# Shaping a nanobody against LYR motif-containing protein 2

The target was LYR motif-containing protein 2 from bdelloid rotifers (Bdelloidea), possibly a single domain of it.

Target sequence: MNQLSLKHFIVRSQVVALYRDIMRTLLKIDDQDYRKEMREWARTEFNRCRKLTDLGEIRTQVALGRRHLNELKLTMQMAS

Its site was largely helical. It offered aromatic and nonpolar side chains (Y34, M38, W41, L72, L74, M76) alongside polar and charged ones (E37, E45, R48, H68, E71, T75), with D31 in a loop.

The starting binder was a 112-residue nanobody: EVQLVESGGGLVQAGGSLRLSCVASGISSLKYWAAWYRQPPGNERDWVATIVSKGTAYADSVKGRFTVSRDNAKNTLYLQMNSLEPEDTATYYCWDFRNRIWGQGTLVTVSS

Here is the predicted structure of the unmutated complex.
């Protein structure tokens, strides 16, 4: 094990936090079938990000995921 | 294999309108969660609009002028662009969240 393991651990905690935020947001979707499809998408994304090993790539995917989540939230804030 | 094909771009004068289409082949997320982005020449890709089951959202710069919609039977996403401005000049892309792919893009040029 090496110093890359520590840096990867820190960035991976950001991936877990993103996934948790995504799942919390998806709970607000009323349509049960749509919510299920979106949860499956989120789980697939989490598993894909978990397999990444390049630190820069992981950071990029977290940033993109946050941007997409914010855009999704904007579609829901108008209803709530 | 999933492919996205954007179309409908072209040259238009300021104040004009265009309707963009994005057709998906294969299993896509266009019916659940889909978005339009644009990349102005020499700049980063910017968010334009998002559509979900019961909601839409728009970037402030296009709100009131652009309308996103979809036809799930045709696996097609639309962007109606009205009151176009030179600042809207960009290559427009649809984004498939399920497959994490863009199409090739369609160029919109708005002349003053």
């Amino acid at each position: 094990m090496n110093q890359l393991s520590l840096k990867h651990f820190i960035v991976r905690s950001q991936v877990v936090a993103l996934y948790r935020d995504i799942m919390r947001t998806l709970l607000k979707i009323d349509d049960q079938d749509y919510r299920k499809e979106m949860r499956e998408w989120a789980r697939t994304e989490f598993n894909r990000c978990r397999k990444l090993t390049d630190l820069g790539e992981i950071r990029t995917q977290v940033a993109l995921g946050r941007r997409h989540l914010n855009e999704l939230k904007l579609t829901m804030q108008m209803a709530s | 294999e999933v492919q996205l094909v954007e179309s409908g771009g072209g040259l238009v004068q300021a104040g004009g309108s265009l309707r963009l289409s994005c057709v998906a082949s294969g299993i896509s997320s266009l019916k659940y969660w889909a978005a339009w982005y644009r990349q102005p020449p020499g700049n980063e890709r910017d968010w334009v609009a998002t559509i979900v089951s019961k909601g839409t959202a728009y970037a402030d710069s296009v709100k009131g002028r652009f309308t996103v919609s979809r036809d799930n039977a045709k696996n097609t996403l639309y962007l109606q662009m009205n009151s176009l401005e030179p600042e809207d000049t960009a290559t427009y892309y649809c984004w498939d969240f399920r497959n994490r792919i863009w199409g090739q893009g369609t160029l919109v040029t708005v002349s003053s």

Both chains are numbered sequentially, without an antibody numbering scheme. Every swap was made in the binder, on the best design so far, called the baseline. All structures and outcomes came from prediction rather than experiment, so effects on binding are plausible estimates at best.

## Design 1: A57->M + F97->N + R100->K

In CDR2, A57 lay against target L74 and T75. In CDR3, F97 contacted target W41 and H68, while R100 formed a salt bridge with target E45. The design ranked far worse, with no reliable pose. Losing the aromatic ring may have mattered, but the swaps could not be separated.

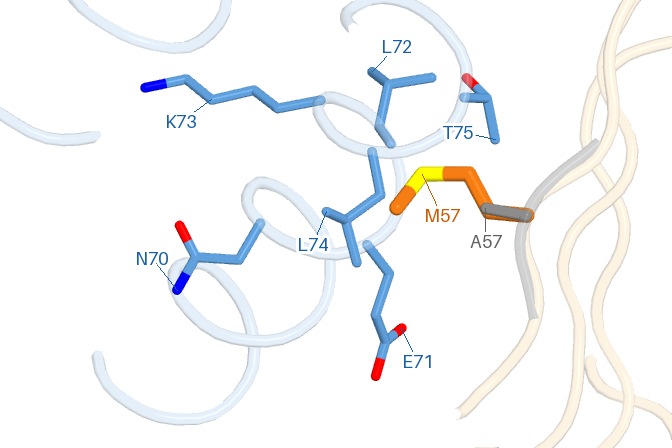
A57->M laid onto the earlier pose near target L74 and T75, with the old side chain gray, the new one orange and target residues blue. Dashes in these pictures mark polar contacts in a single prediction; some don't hold up in repeat predictions, and the text doesn't count them.

## Design 2: V52->I + F97->L

V52 in CDR2 touched target Y34 and T75, and F97 rested on target H68. Although both swaps preserved hydrophobicity, the modelled interface deteriorated sharply. The binder could not be placed with confidence, leaving no contacts to explain why.

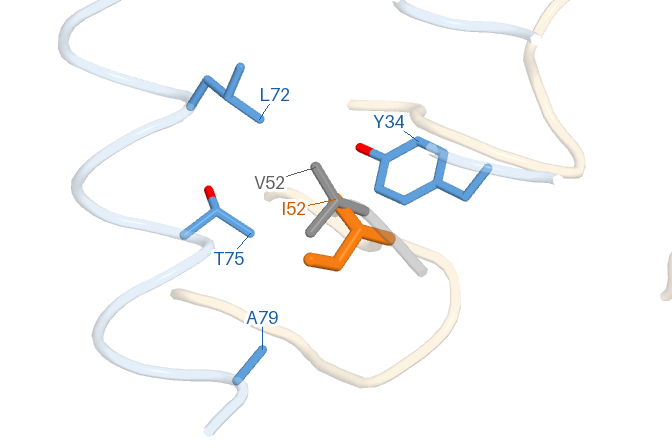
V52->I beside target Y34, L72 and T75.

## Design 3: Y32->L + T50->S + A57->G

Y32 in CDR1 packed against target Y34 and E37. In CDR2, T50 met target T75, and A57 met L74 and T75. Predicted affinity was much higher, and this became the baseline.

L32 kept the packing and added a backbone hydrogen bond to target Y34. S50 still touched T75, while G57 only grazed the target. Binder S53 and T56 gained backbone hydrogen bonds to target Y34 and T75, respectively, and V52 reached target L72. Together, the smaller side chains may have let the loops settle closer.

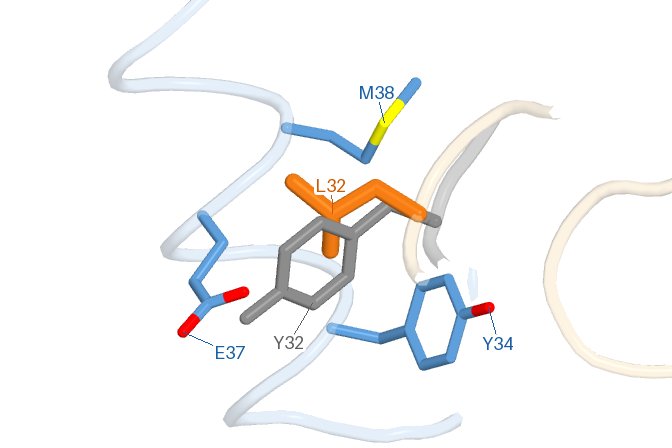
Y32->L beside target Y34, E37 and M38.

## Design 4: I51->L + S53->K

In CDR2, I51 scarcely reached target T75, while S53 packed on target Y34 and shared a backbone hydrogen bond with it. The design ranked better, and both swaps were kept.

K53 preserved those contacts and formed a salt bridge with target D31. L51 remained peripheral, and binder V52 lost target L72. The long, positive lysine reaching an acidic loop was a plausible source of the gain, though it was not tested alone.

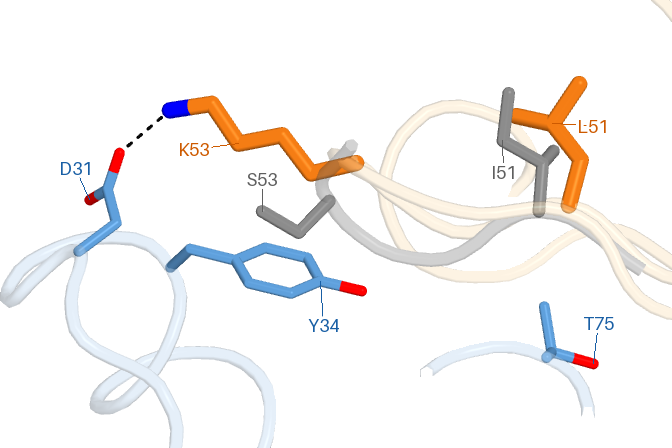
S53->K + I51->L with target D31, Y34 and T75.

## Design 5: A34->M + V52->L

Binder A34 in CDR1 had no steady contact, and V52 now packed only on target T75. The modelled interface improved, making this the new baseline.

L52 spanned target L72, T75 and M76, and binder L32 gained target W41, although T56 lost its backbone bond. Leucine probably filled the nonpolar patch better than the shorter valine. M34 made no steady contact either, but could have helped indirectly.

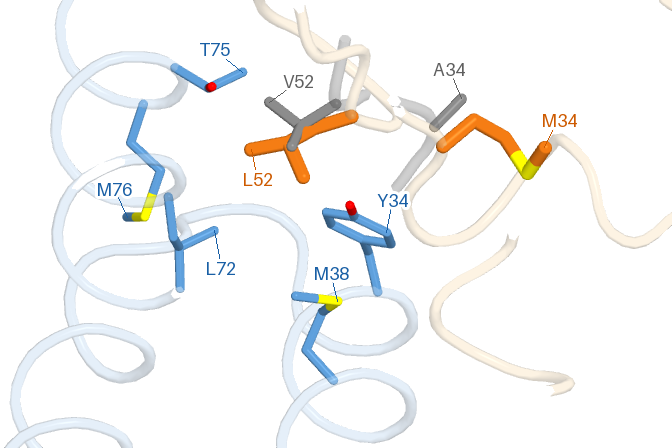
V52->L + A34->M near target L72, T75 and M76.

## Design 6: L51->F + F97->Y

L51 brushed target T75, and F97 packed against target W41 and H68. The pair was predicted to impair binding and was dropped.

Y97 gained a hydrogen bond to target E71 but stopped packing on W41, as did binder L32. F51 found no steady partner. The new polar bond may have been poor compensation for leaving the tryptophan uncovered.

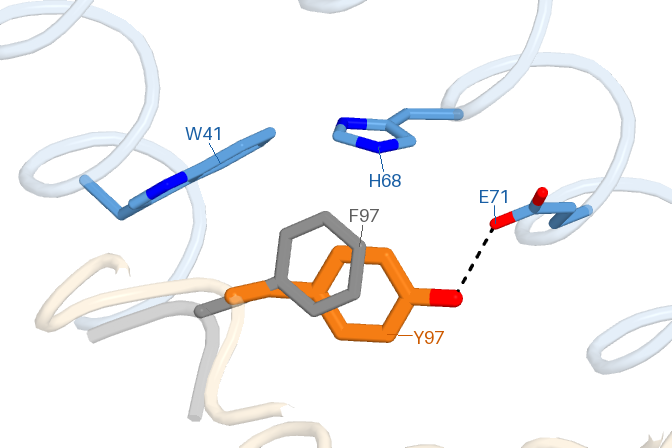
F97->Y with target W41, H68 and E71.

## Design 7: L32->Y + G55->Y

L32 touched target Y34, E37, M38 and W41, whereas G55 in CDR2 hardly met target T75. Predicted affinity fell steeply.

Y55 packed on target T75 and A79, but Y32 missed M38 and W41, and binder F97 also lost its packing on W41. The flat tyrosine ring at 32 seemed to fit less well than branched leucine, though removing the glycine could also have contributed.

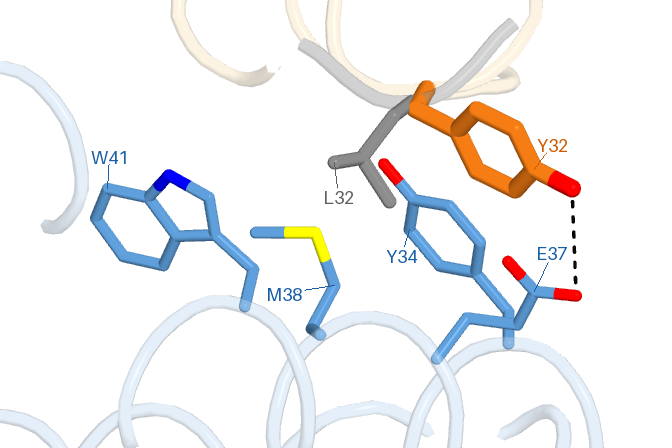
L32->Y against target Y34, E37, M38 and W41.

## Design 8: S50->L + G55->M

S50 sat against target T75, which G55 only skimmed. This design ranked far below the baseline.

L50 kept T75, and M55 reached target Y34, M76 and A79. However, binder L32 lost target W41, W33 lost target H68, and K53 lost its backbone bond to target Y34. Added bulk in CDR2 may have pushed established contacts apart.

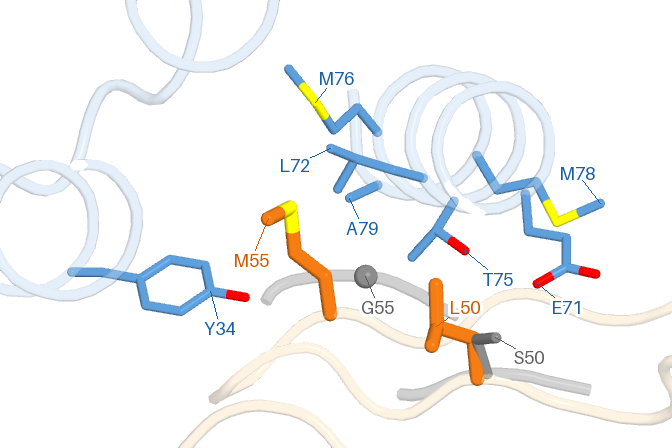
G55->M + S50->L near target Y34, T75, M76 and A79.

## Design 9: G55->S + F97->L

G55 lay at the fringe of target T75, and F97 covered target W41 and H68. The modelled interface deteriorated markedly.

S55 packed on T75, while L97 traded H68 for target M38. Binder L32 and W33 both lost W41. Leucine may have been a poor substitute for the ring, or the loop may have needed glycine, which permits backbone angles that other residues resist.

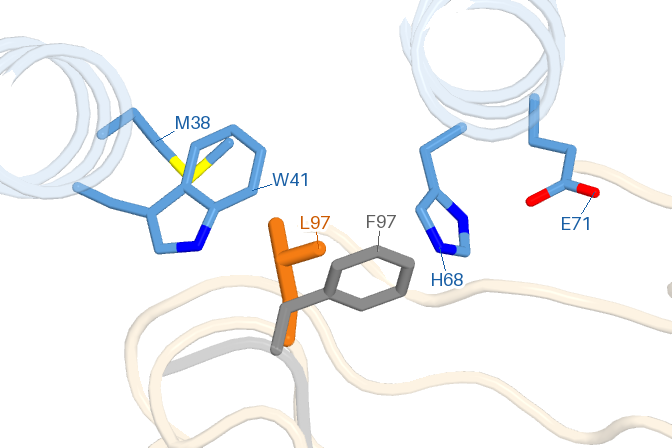
F97->L with target M38, W41 and H68.

## Design 10: S50->D + L52->P

Both old residues touched target T75, and L52 also reached L72 and M76. The ranking was far worse, and no trustworthy pose emerged. Burying a charge or constraining the backbone with proline could each have been costly, but no contacts were available to check.

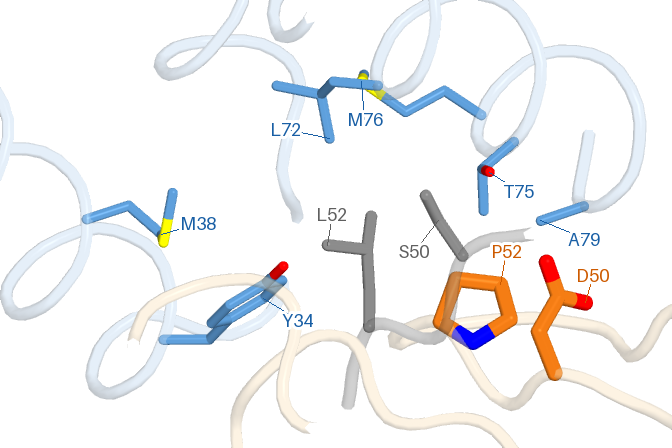
L52->P + S50->D near target L72, T75 and M76.

## Design 11: L32->M + T56->N

L32 lay across target Y34, E37, M38 and W41, while T56 in CDR2 grazed target L74 and T75. Predicted affinity was much lower.

N56 made backbone hydrogen bonds with target T75 and Q77, but M32 retained only E37 and M38, and binder F97 stopped packing on W41. Methionine's unbranched shape may have suited this surface poorly, despite its hydrophobicity.

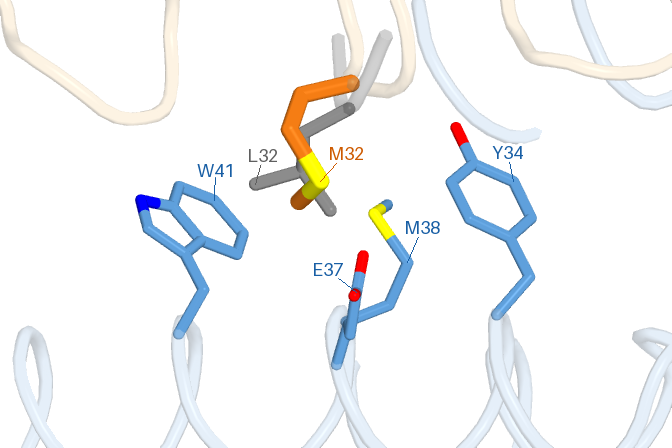
L32->M against target Y34, E37, M38 and W41.

## Design 12: K53->T + T56->S

K53 paired with target D31 and contacted Y34, while T56 remained marginal beside target L74 and T75. The ranking was essentially unchanged, so the baseline stood.

T53 packed on Y34 without the salt bridge or backbone bond, and S56 barely met T75. Unless S56 compensated, the salt bridge was less important than design 4 had suggested.

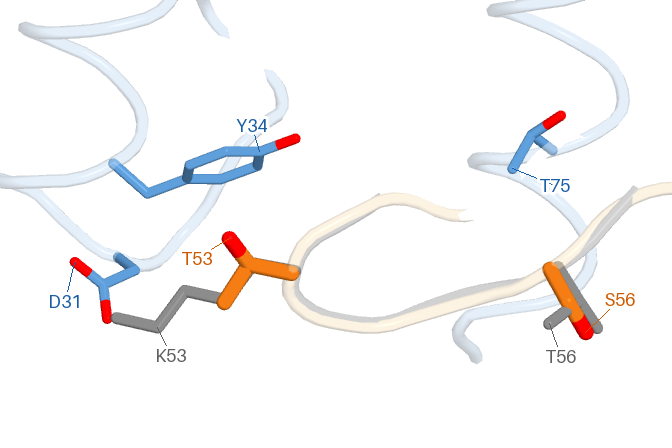
K53->T + T56->S with target D31, Y34 and T75.

## Design 13: L51->S + L52->I

L51 brushed target T75, and L52 covered target L72, T75 and M76. Predicted affinity stayed about level, and neither swap was kept.

I52 reproduced leucine's contacts, and S51 stayed peripheral. Isoleucine's acceptability here cast suspicion on F97->L in design 2, although the baseline had since changed.

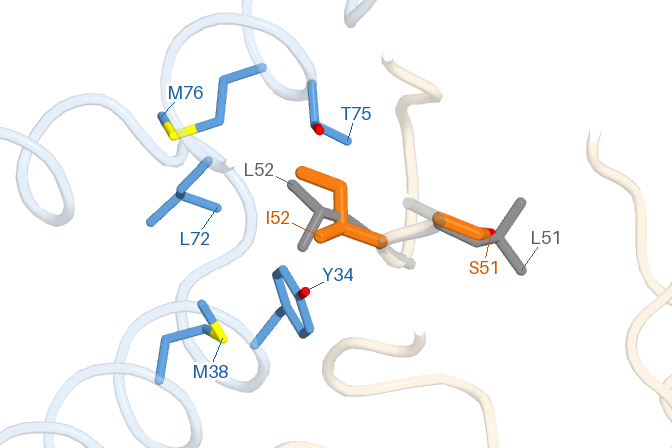
L52->I + L51->S near target L72, T75 and M76.

## Design 14: L32->H + R98->Y

L32 packed from target Y34 to W41, and R98 in CDR3 formed a salt bridge with target E37. The design ranked worse.

H32 kept only the backbone bond to Y34. Y98 packed on W41, while binder F97 ceased to. Losing both nonpolar packing and a charge partner for E37 probably outweighed the new contact.

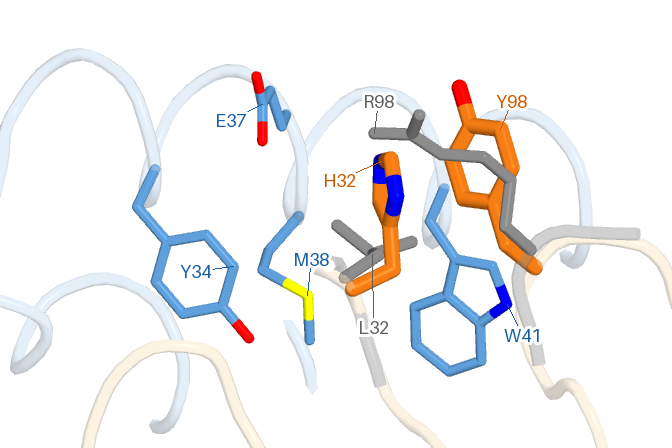
L32->H + R98->Y with target Y34, E37, M38 and W41.

## Design 15: F97->L + R98->T

F97 rested on target W41 and H68, and R98 paired with target E37. The swaps were predicted to impair binding severely.

L97 still touched both partners but lost its backbone bond to W41, and T98 made one instead. The E37 salt bridge disappeared, as did binder L32's contact with W41. Both the ring and the charge may have mattered.

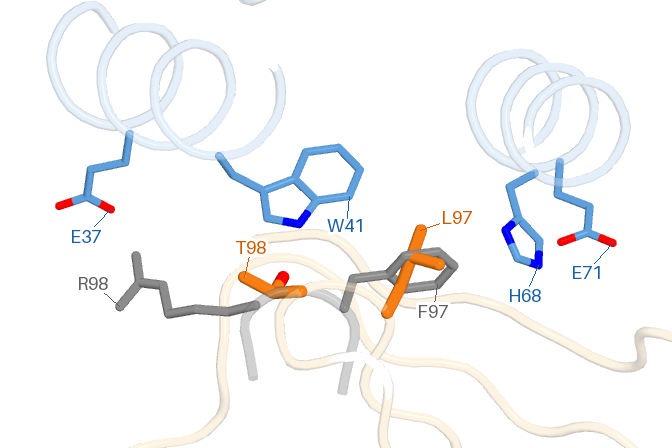
F97->L + R98->T with target E37, W41 and H68.

## Design 16: F97->Y + R100->P

F97 contacted target W41 and H68. R100 packed on target E45 and R48, attracted by the first and close to the like charge of the second. The modelled interface became much worse.

Y97 shifted from H68 to target M38, binder L32 lost W41, and P100 made no steady contact. Any relief from repulsion by R48 apparently failed to offset these losses, including the E45 salt bridge.

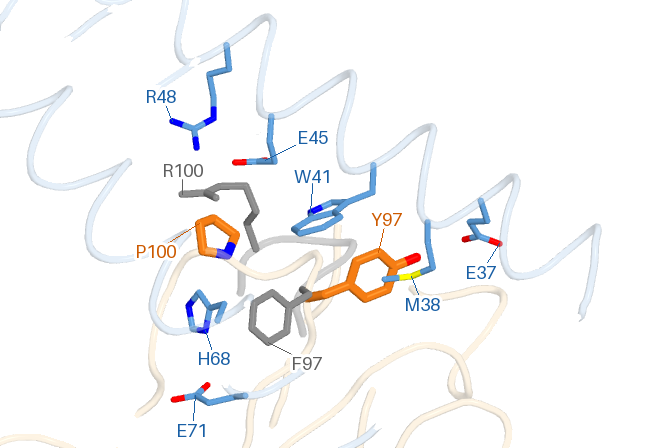
F97->Y + R100->P with target M38, W41, E45, R48 and H68.

## Design 17: K31->V + S50->R + G57->S

Binder K31 in CDR1 grazed target Y34, S50 packed on target T75, and G57 skimmed target L74 and T75. The design ranked far worse.

The nanobody adopted a different pose, with R50 forming salt bridges to target D31 and D33, and neither V31 nor S57 in steady contact. Arginine may have been too large for the original position against T75.

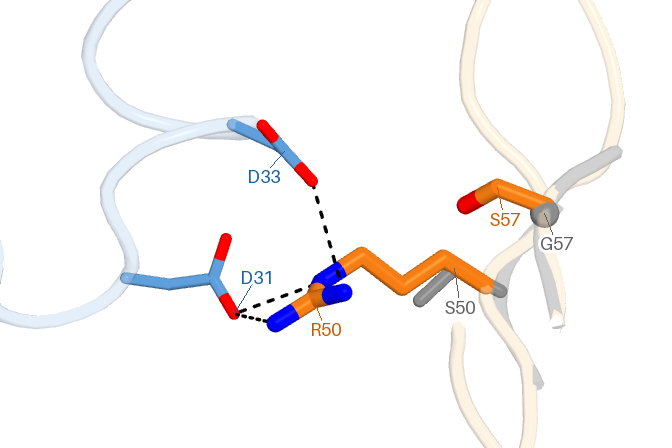
S50->R + G57->S near target D31 and D33, with the old binder laid onto the new pose.

## What the target wants

Design 5 was the best overall, ranking far above the start with a confidently predicted interface. It carried Y32->L + A34->M + T50->S + I51->L + V52->L + S53->K + A57->G.

Final sequence: EVQLVESGGGLVQAGGSLRLSCVASGISSLKLWMAWYRQPPGNERDWVASLLKKGTGYADSVKGRFTVSRDNAKNTLYLQMNSLEPEDTATYYCWDFRNRIWGQGTLVTVSS

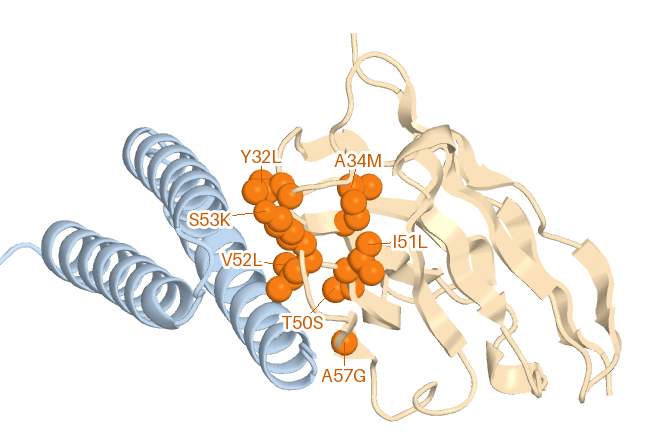
The final complex, with the target pale blue, the binder pale orange and side chains that differ from the start as orange spheres.

The predictions favored a nonpolar core around target M38, W41 and H68, formed by binder L32, W33 and F97. Every design replacing L32 or F97 ranked worse, though always with accompanying swaps. Binder W33, Y37 and W47 were never varied; the latter two, both in the framework, contacted target E71.

Against target L72, T75 and M76, the predictions favored leucine or isoleucine at binder position 52, with small residues nearby: serine at 50 and glycine at 55 and 57. They also favored keeping binder R98 and R100 opposite target E37 and E45. Positions 51 and 53 appeared more tolerant.

The changes to avoid, on these predictions, were bulk or charge at binder position 50, proline at 52 or 100, and new peripheral contacts gained at the expense of packing on target W41.